Scientist: What stands out on this target is a tryptophan, exposed in a loop right beside the first cysteine of the active site. The target is thioredoxin from a Candidatus Melainabacteria bacterium, a member of a family that reduces disulfide bonds in other proteins. The binder is a small helical protein of 86 residues. These are the starting sequences.

Target: MYNIFMITKLDEKNFDEYTKSGLKVVEFFAEWCGYCKMQKPILEEMEKVNIGQIDAEKSPSIARKFNINGFPTMIIMKNGSEVDRLVGFHSKYDIMSVVMKYLK

Starting binder: DEYRRLEAVVQDLHTDFILKHPRDLARRNRDLSPDEFQRRVRREFLRFLRDPENARKVRAVSGSRRLVERLARKYAAIMKLSYKPN

Computed backbone of the complex, before any changes:
Amino acid sequence: MYNIFMITKLDEKNFDEYTKSGLKVVEFFAEWCGYCKMQKPILEEMEKVNIGQIDAEKSPSIARKFNINGFPTMIIMKNGSEVDRLVGFHSKYDIMSVVMKYLK
Amino acid sequence: DEYRRLEAVVQDLHTDFILKHPRDLARRNRDLSPDEFQRRVRREFLRFLRDPENARKVRAVSGSRRLVERLARKYAAIMKLSYKPN
Repeated sequence: MYNIFMITKLDEKNFDEYTKSGLKVVEFFAEWCGYCKMQKPILEEMEKVNIGQIDAEKSPSIARKFNINGFPTMIIMKNGSEVDRLVGFHSKYDIMSVVMKYLK
Repeated sequence: DEYRRLEAVVQDLHTDFILKHPRDLARRNRDLSPDEFQRRVRREFLRFLRDPENARKVRAVSGSRRLVERLARKYAAIMKLSYKPN
């Protein structure tokens, strides 16, 4: 409600369209992952960054495409290509520091 | 080279492993320390790699048990980053 950059829920149907352009942060999560639960409110508070979330267990083919080996994993996508990733729990500052590398 | 080819295979198999196996492991072992979780996940992944189908894929690119064990340690350390004890 208060965050105009609401998190987009991703699955096989919208992943390609969402990630094909611009700069996006895509978080892969699993329901059993305790650090993913801690990550969620941090992502909800972030501004000026487009964030998608995808449940790796509900969309395993996409998780395999990105070779997801831990949770949470945030893939930094620029114009449809992975340019970086963050594995594990990260602060808002950590995430923005990485995102800012690719804003140009 | 042998290490790069082996890592590609092991990384792919590790993705399969984490999508099929750690849900139950994490739920059953919530009281483990992060180091205990890391050791348990490494052991379970090595067992997964010894299943005949997976073992064939690994042997096709390398016969080195030492390199396989090194990669299993690497991926177990990555899984530790996912694990938060209750």

How does the binder meet that tryptophan, and how far can we trust the picture?

Colleague: Everything here, structures and outcomes alike, is computed, not measured; whether any of these designs really binds is unknown. In the starting model, binder helix 1 lies along the target's W32, with P22, R23 and A26 against the ring. Further along that helix, Q11, H14, T15 and I18 meet the target loop N67 to F71, and L19 sits on A56, P60, A63 and R64. Binder helix 4 and the tail after it cover the other side, near F71, G34 and Y35.

Scientist: The first step pairs two helix 1 swaps, Q11R and I18L. What happens?

Colleague: Together they are computed to be clearly favorable, so both are kept. R11 still packs on the target's N67 and keeps its backbone hydrogen bond to N69, but the glutamine side chain's own bond to N69 is gone. I18 touched N69 and F71; L18 also reaches W32 and I68. The wider greasy contact may be what helps, though the pair can't be split.

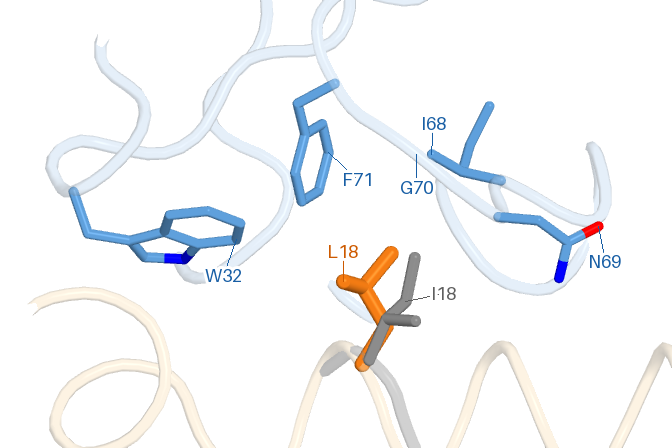
Close-up of I18L, with the old side chain in gray, the new one in orange and target residues W32, I68, N69, G70 and F71 in blue. Throughout, dashed lines are the polar contacts of just the one model drawn; the text follows the consensus of the predictions, so the two can differ.

Scientist: Next, L18G in helix 1 with S82M in helix 4?

Colleague: That pair is computed to be strongly unfavorable, and the best design so far stands. L18 had covered W32, I68, N69 and F71, while S82 packed on W32 and F71 and its side chain hydrogen-bonded to the backbone of F71. With both changed, the model no longer places the binder reliably, so there are no new contacts to read. Glycine has no side chain to fill the space leucine filled, which probably hurts, but S82M may share the blame.

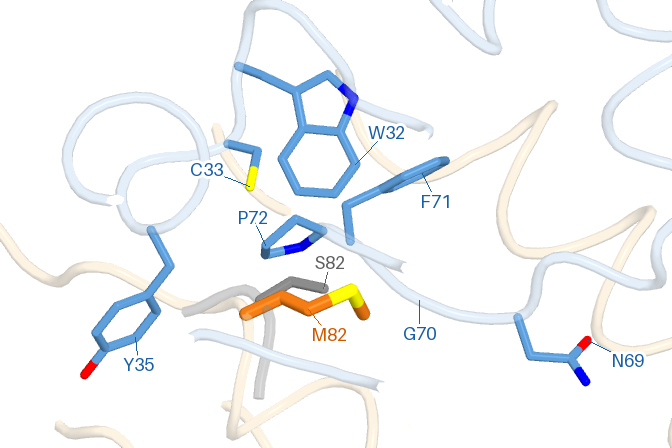
Close-up of S82M, with target residues W32, C33, Y35, N69, G70, F71 and P72.

Scientist: Then P22G, alone. That proline lies on W32, in helix 1.

Colleague: It is computed to be strongly favorable, and G22 is carried forward. The proline's packing on W32 all but vanishes. Elsewhere, K80 in helix 4 gains a backbone pairing with F71 and packs on V87, while L18 trades W32 for G70, and R11 and T15 each lose a hydrogen bond to N69. Proline can't donate a backbone hydrogen bond within a helix, so removing it may let helix 1 settle better; the contacts alone don't account for so large a gain.

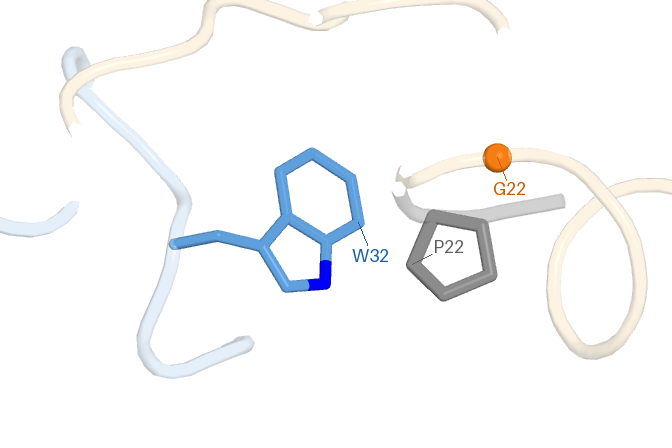
Close-up of P22G, with the old binder laid onto the new pose and target residue W32.

Scientist: What about L19K with L81V?

Colleague: Strongly unfavorable, by the computation, so neither is kept. L19 is buried against the target's A56, P60, A63 and R64, and L81, in helix 4, rests on W32 and G70. After the swaps no dependable pose remains. Lysine would put a positive charge in a mostly greasy pocket next to the positive R64, a likely problem, though L81V came along with it.

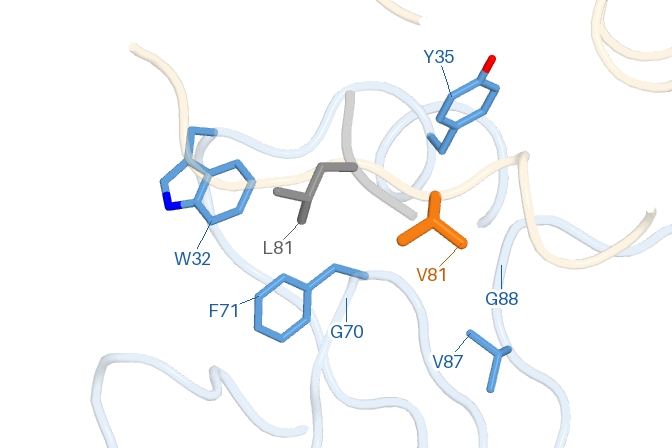
Close-up of L81V, with target residues W32, Y35, G70, F71, V87 and G88.

Scientist: Now two leucines in helix 4, I78L and S82L?

Colleague: The pair is computed to be unfavorable, by a plain margin rather than a large one. L78 packs on N69 just as I78 did. S82 had bonded to the backbone of G34 and Y35 through its side chain and paired with G34 through its backbone; L82 gives that up for packing on W32, G70 and F71. K80 also loses its contacts with F71, V87 and G88. Leucine can't hydrogen-bond through its side chain, so the lost polar contacts may outweigh the added grease.

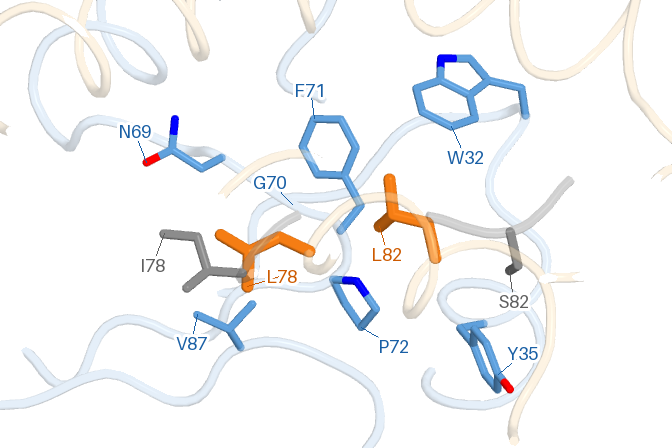
Close-up of S82L and I78L, with target residues W32, Y35, N69, G70, F71, P72 and V87.

Scientist: L19 again, more gently: L19V with L81A?

Colleague: Still strongly unfavorable as computed. V19 reaches only P60, out of the four residues L19 covered, and A81 just grazes Y35 and F71, where L81 had packed on W32 and G70. R11 and T15 regain hydrogen bonds to N69, yet that doesn't rescue the pair. Both new side chains are smaller, so lost packing is the likely reason, with the shares unknown.

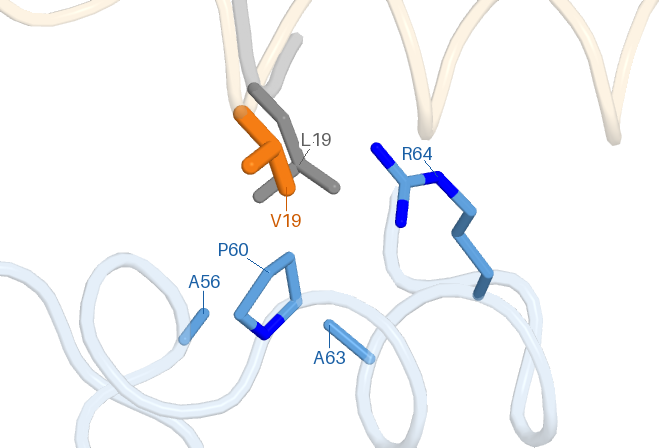
Close-up of L19V, with target residues A56, P60, A63 and R64.

Scientist: R30P sits in a binder loop, away from the target. Does it matter?

Colleague: It is computed to be strongly unfavorable on its own. Neither R30 nor P30 holds a steady contact with the target. The changes are at a distance: T15 no longer packs on N67, L18 leaves G70, and K80 loses its backbone pairing with F71. Proline stiffens a backbone, which might shift the helices, but these contacts don't really explain the size of the drop.

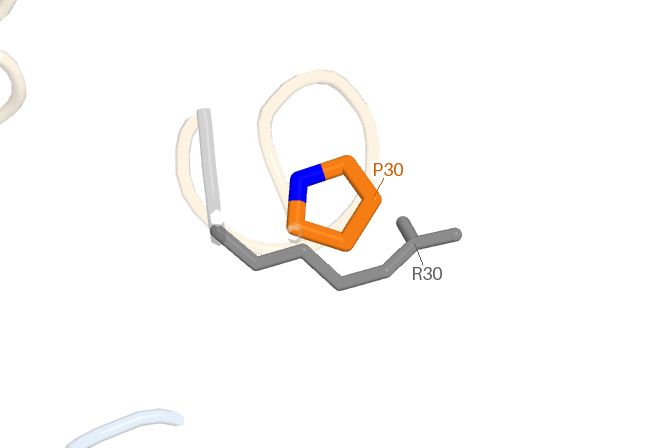
Close-up of R30P, with the old binder laid onto the new pose and no target residue near enough to be drawn.

Scientist: And the same R30P joined by K84L, in the tail after helix 4?

Colleague: As a pair, they are computed to be clearly favorable, and both are carried forward. K84 had packed on the target's K37 and paired with W32 through its backbone; L84 instead packs on G34 and Y35. R11 and T15 regain hydrogen bonds to N69, and L18 returns to W32, while K80 loses its contacts with F71 and V87. Since R30P alone does badly, K84L seems to make the difference here, perhaps by replacing a charge beside a like-charged lysine with a greasy side chain. K84L by itself is untested.

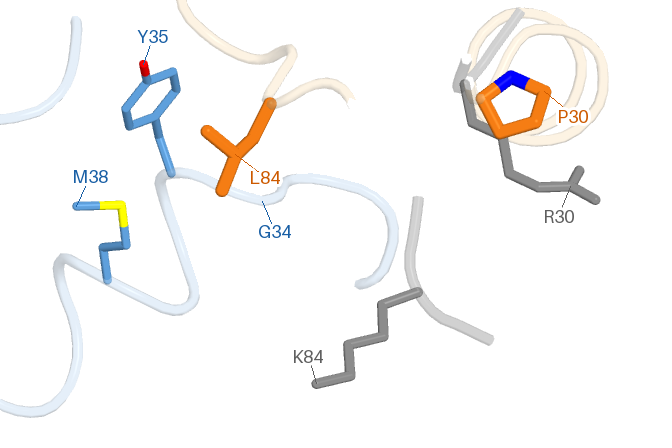
Close-up of K84L and R30P, with the old binder laid onto the new pose and target residues G34, Y35 and M38.

Scientist: With that as the best design so far, what do R23N and L84V do?

Colleague: The two are computed to be strongly unfavorable. In helix 1, R23 packs on W32 and forms salt bridges with E31 and E57. N23 keeps the tryptophan but has no charge to offer the two acids. V84 still touches G34 and Y35, as L84 did, so the lost salt bridges look the likelier cause, without proof.

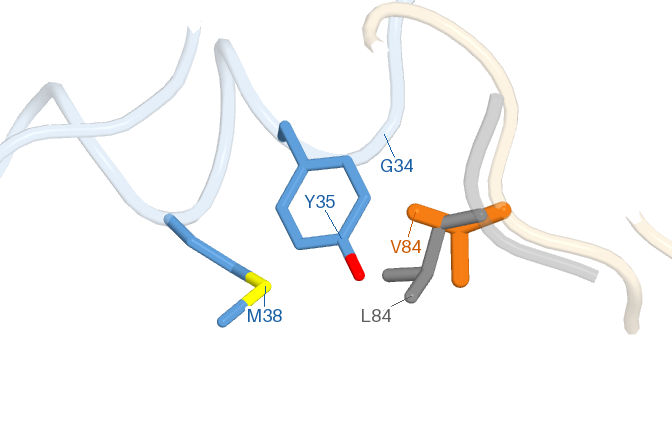
Close-up of L84V, with target residues G34, Y35 and M38.

Scientist: A26G, a single methyl group removed from helix 1?

Colleague: Small as it is, this swap is computed to be strongly unfavorable. A26 packs on W32, and G26 has no steady contact with the target. S82 also loses its backbone pairing with F71. Glycine makes a helix more flexible as well as barer, and either could contribute.

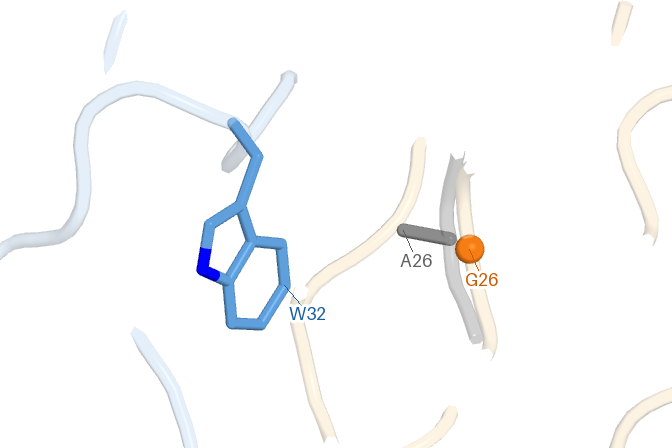
Close-up of A26G, with target residue W32.

Scientist: L18A, also alone?

Colleague: Strongly unfavorable again, in the computed ranking. L18 spans W32, I68, N69 and F71; A18 only brushes W32 and N69. H14 loses its hydrogen bond and packing on N69, and M79's new contact with W32 doesn't make up for it. The short alanine probably leaves too much of the greasy patch uncovered.

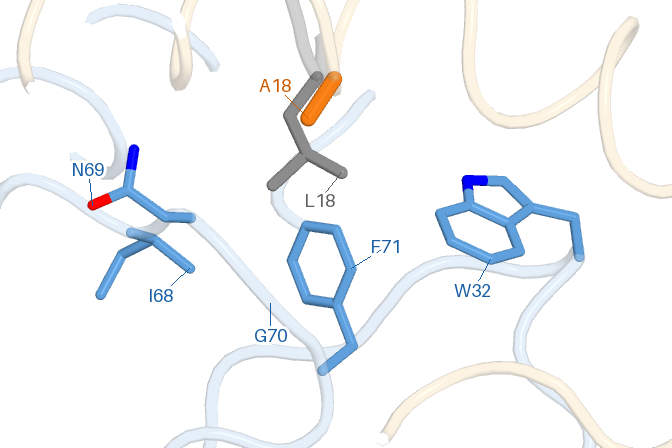
Close-up of L18A, with target residues W32, I68, N69, G70 and F71.

Scientist: R23W with S82L?

Colleague: This pair is computed to be strongly unfavorable, and the binder loses any reliable placement. R23's salt bridges with E31 and E57 and S82's hydrogen bonds to the backbone of G34 and F71 are what was at stake. Tryptophan could stack on W32 but can't answer the acids' charge, a plausible reason that S82L muddies.

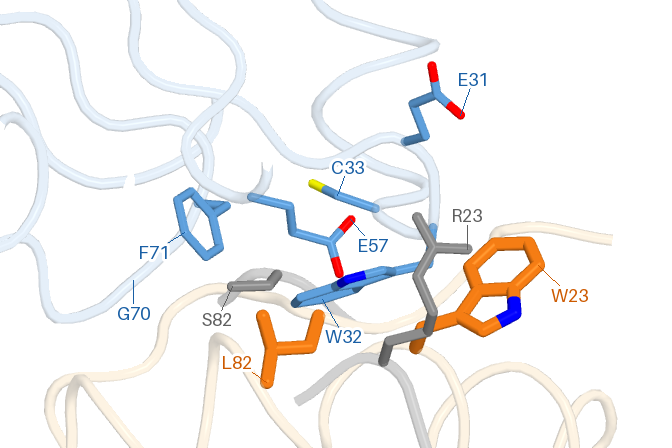
Close-up of S82L and R23W, with target residues E31, W32, C33, E57, G70 and F71.

Scientist: Then R23M by itself should be clearer.

Colleague: It is: R23M alone is computed to be strongly unfavorable. M23 packs on W32, A56, E57 and F71, more residues than R23 did, but both salt bridges go. R27 picks up one with E57 and D12 one with R64, while L18 leaves W32 and L19 leaves A56 and A63. Charge seems to count for more than added packing here.

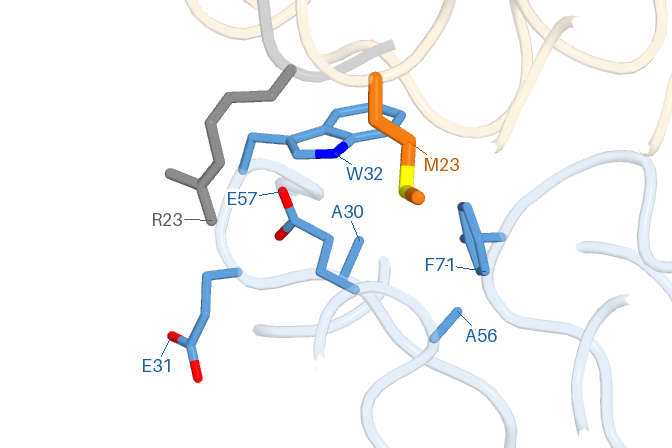
Close-up of R23M, with target residues A30, E31, W32, A56, E57 and F71.

Scientist: T15L with L84V?

Colleague: The two together are computed to be strongly unfavorable. T15's side chain hydrogen-bonds to N69 and to the backbone of I68, and it packs on R64, N67 and I68. L15 makes no hydrogen bond and touches only A63 and R64. V84 keeps G34 and Y35, so the lost polar contacts at T15 are the likelier trouble.

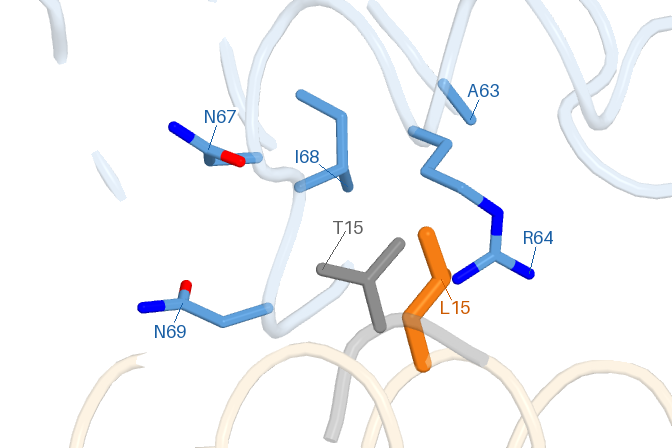
Close-up of T15L, with target residues A63, R64, N67, I68 and N69.

Scientist: Valine is nearly threonine's shape. T15V with L18V?

Colleague: Also computed to be strongly unfavorable. V15 packs on R64, N67, I68 and N69 but drops both hydrogen bonds, and V18 keeps only F71. Shape without polarity seems not to be enough at 15, though the shorter side chain at 18 may cost just as much.

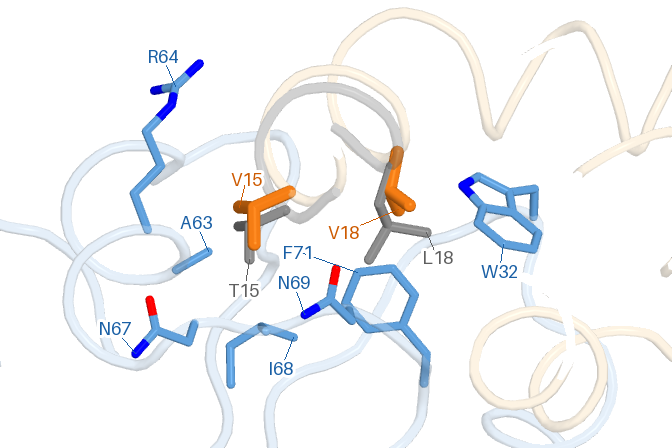
Close-up of T15V and L18V, with target residues W32, A63, R64, N67, I68, N69 and F71.

Scientist: And T15R, alone?

Colleague: Strongly unfavorable by the same computation. R15 sits close to the target's R64, positive against positive, and T15's hydrogen bonds are gone. L18 also leaves I68, and L19 leaves A63 and R64. The repulsion and the lost bonds are both likely reasons.

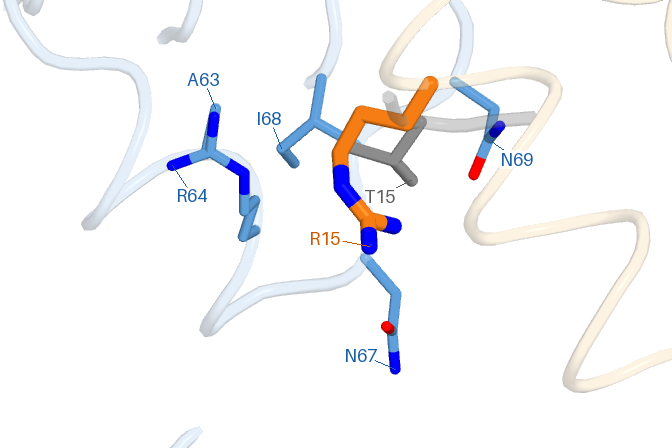
Close-up of T15R, with target residues A63, R64, N67, I68 and N69.

Scientist: So which design comes out on top?

Colleague: The one carrying Q11R, I18L, P22G, R30P and K84L, computed to be strongly favorable against the start.

Final binder: DEYRRLEAVVRDLHTDFLLKHGRDLARRNPDLSPDEFQRRVRREFLRFLRDPENARKVRAVSGSRRLVERLARKYAAIMKLSYLPN

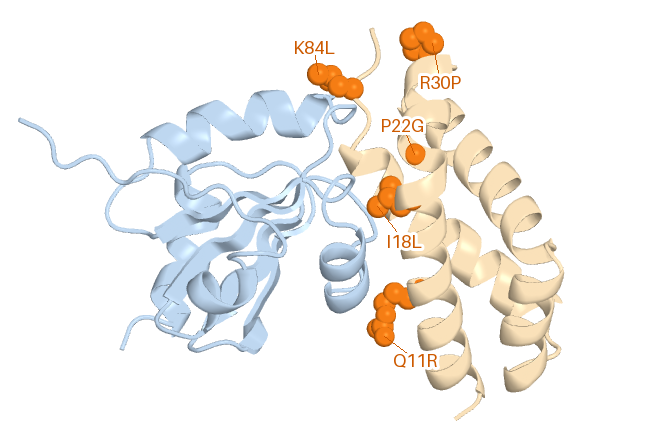
The whole final complex, with the target in pale blue, the binder in pale orange and the side chains that differ from the start as orange spheres.

Scientist: What does this target want from a binder, then?

Colleague: The predictions favor a helix laid along W32 and the N67 to F71 loop. At 18 they favor leucine, long enough to span W32, I68, N69 and F71; alanine fails alone, and glycine and valine fail in pairs. At 15 they favor threonine, small and able to hydrogen-bond to N69 and the I68 backbone; arginine fails alone, leucine and valine in company. R23 should keep its positive charge for E31 and E57, since even well-packed methionine falls short. A26 needs its small methyl on W32, whereas at 22 glycine is better than proline.

Other lessons are less certain. Leucine looks right at 19, against A56, P60, A63 and R64, but its replacements were always tried alongside changes at L81. Serine at 82, bonded to the backbone around G34 and F71, was likewise never changed alone. Leucine at 84 suits G34 and Y35, at least alongside P30, and P30 without it is best avoided. Above all, the predictions warn against trading away charge or hydrogen bonds just to gain greasy contact, and against placing positive charge beside R64.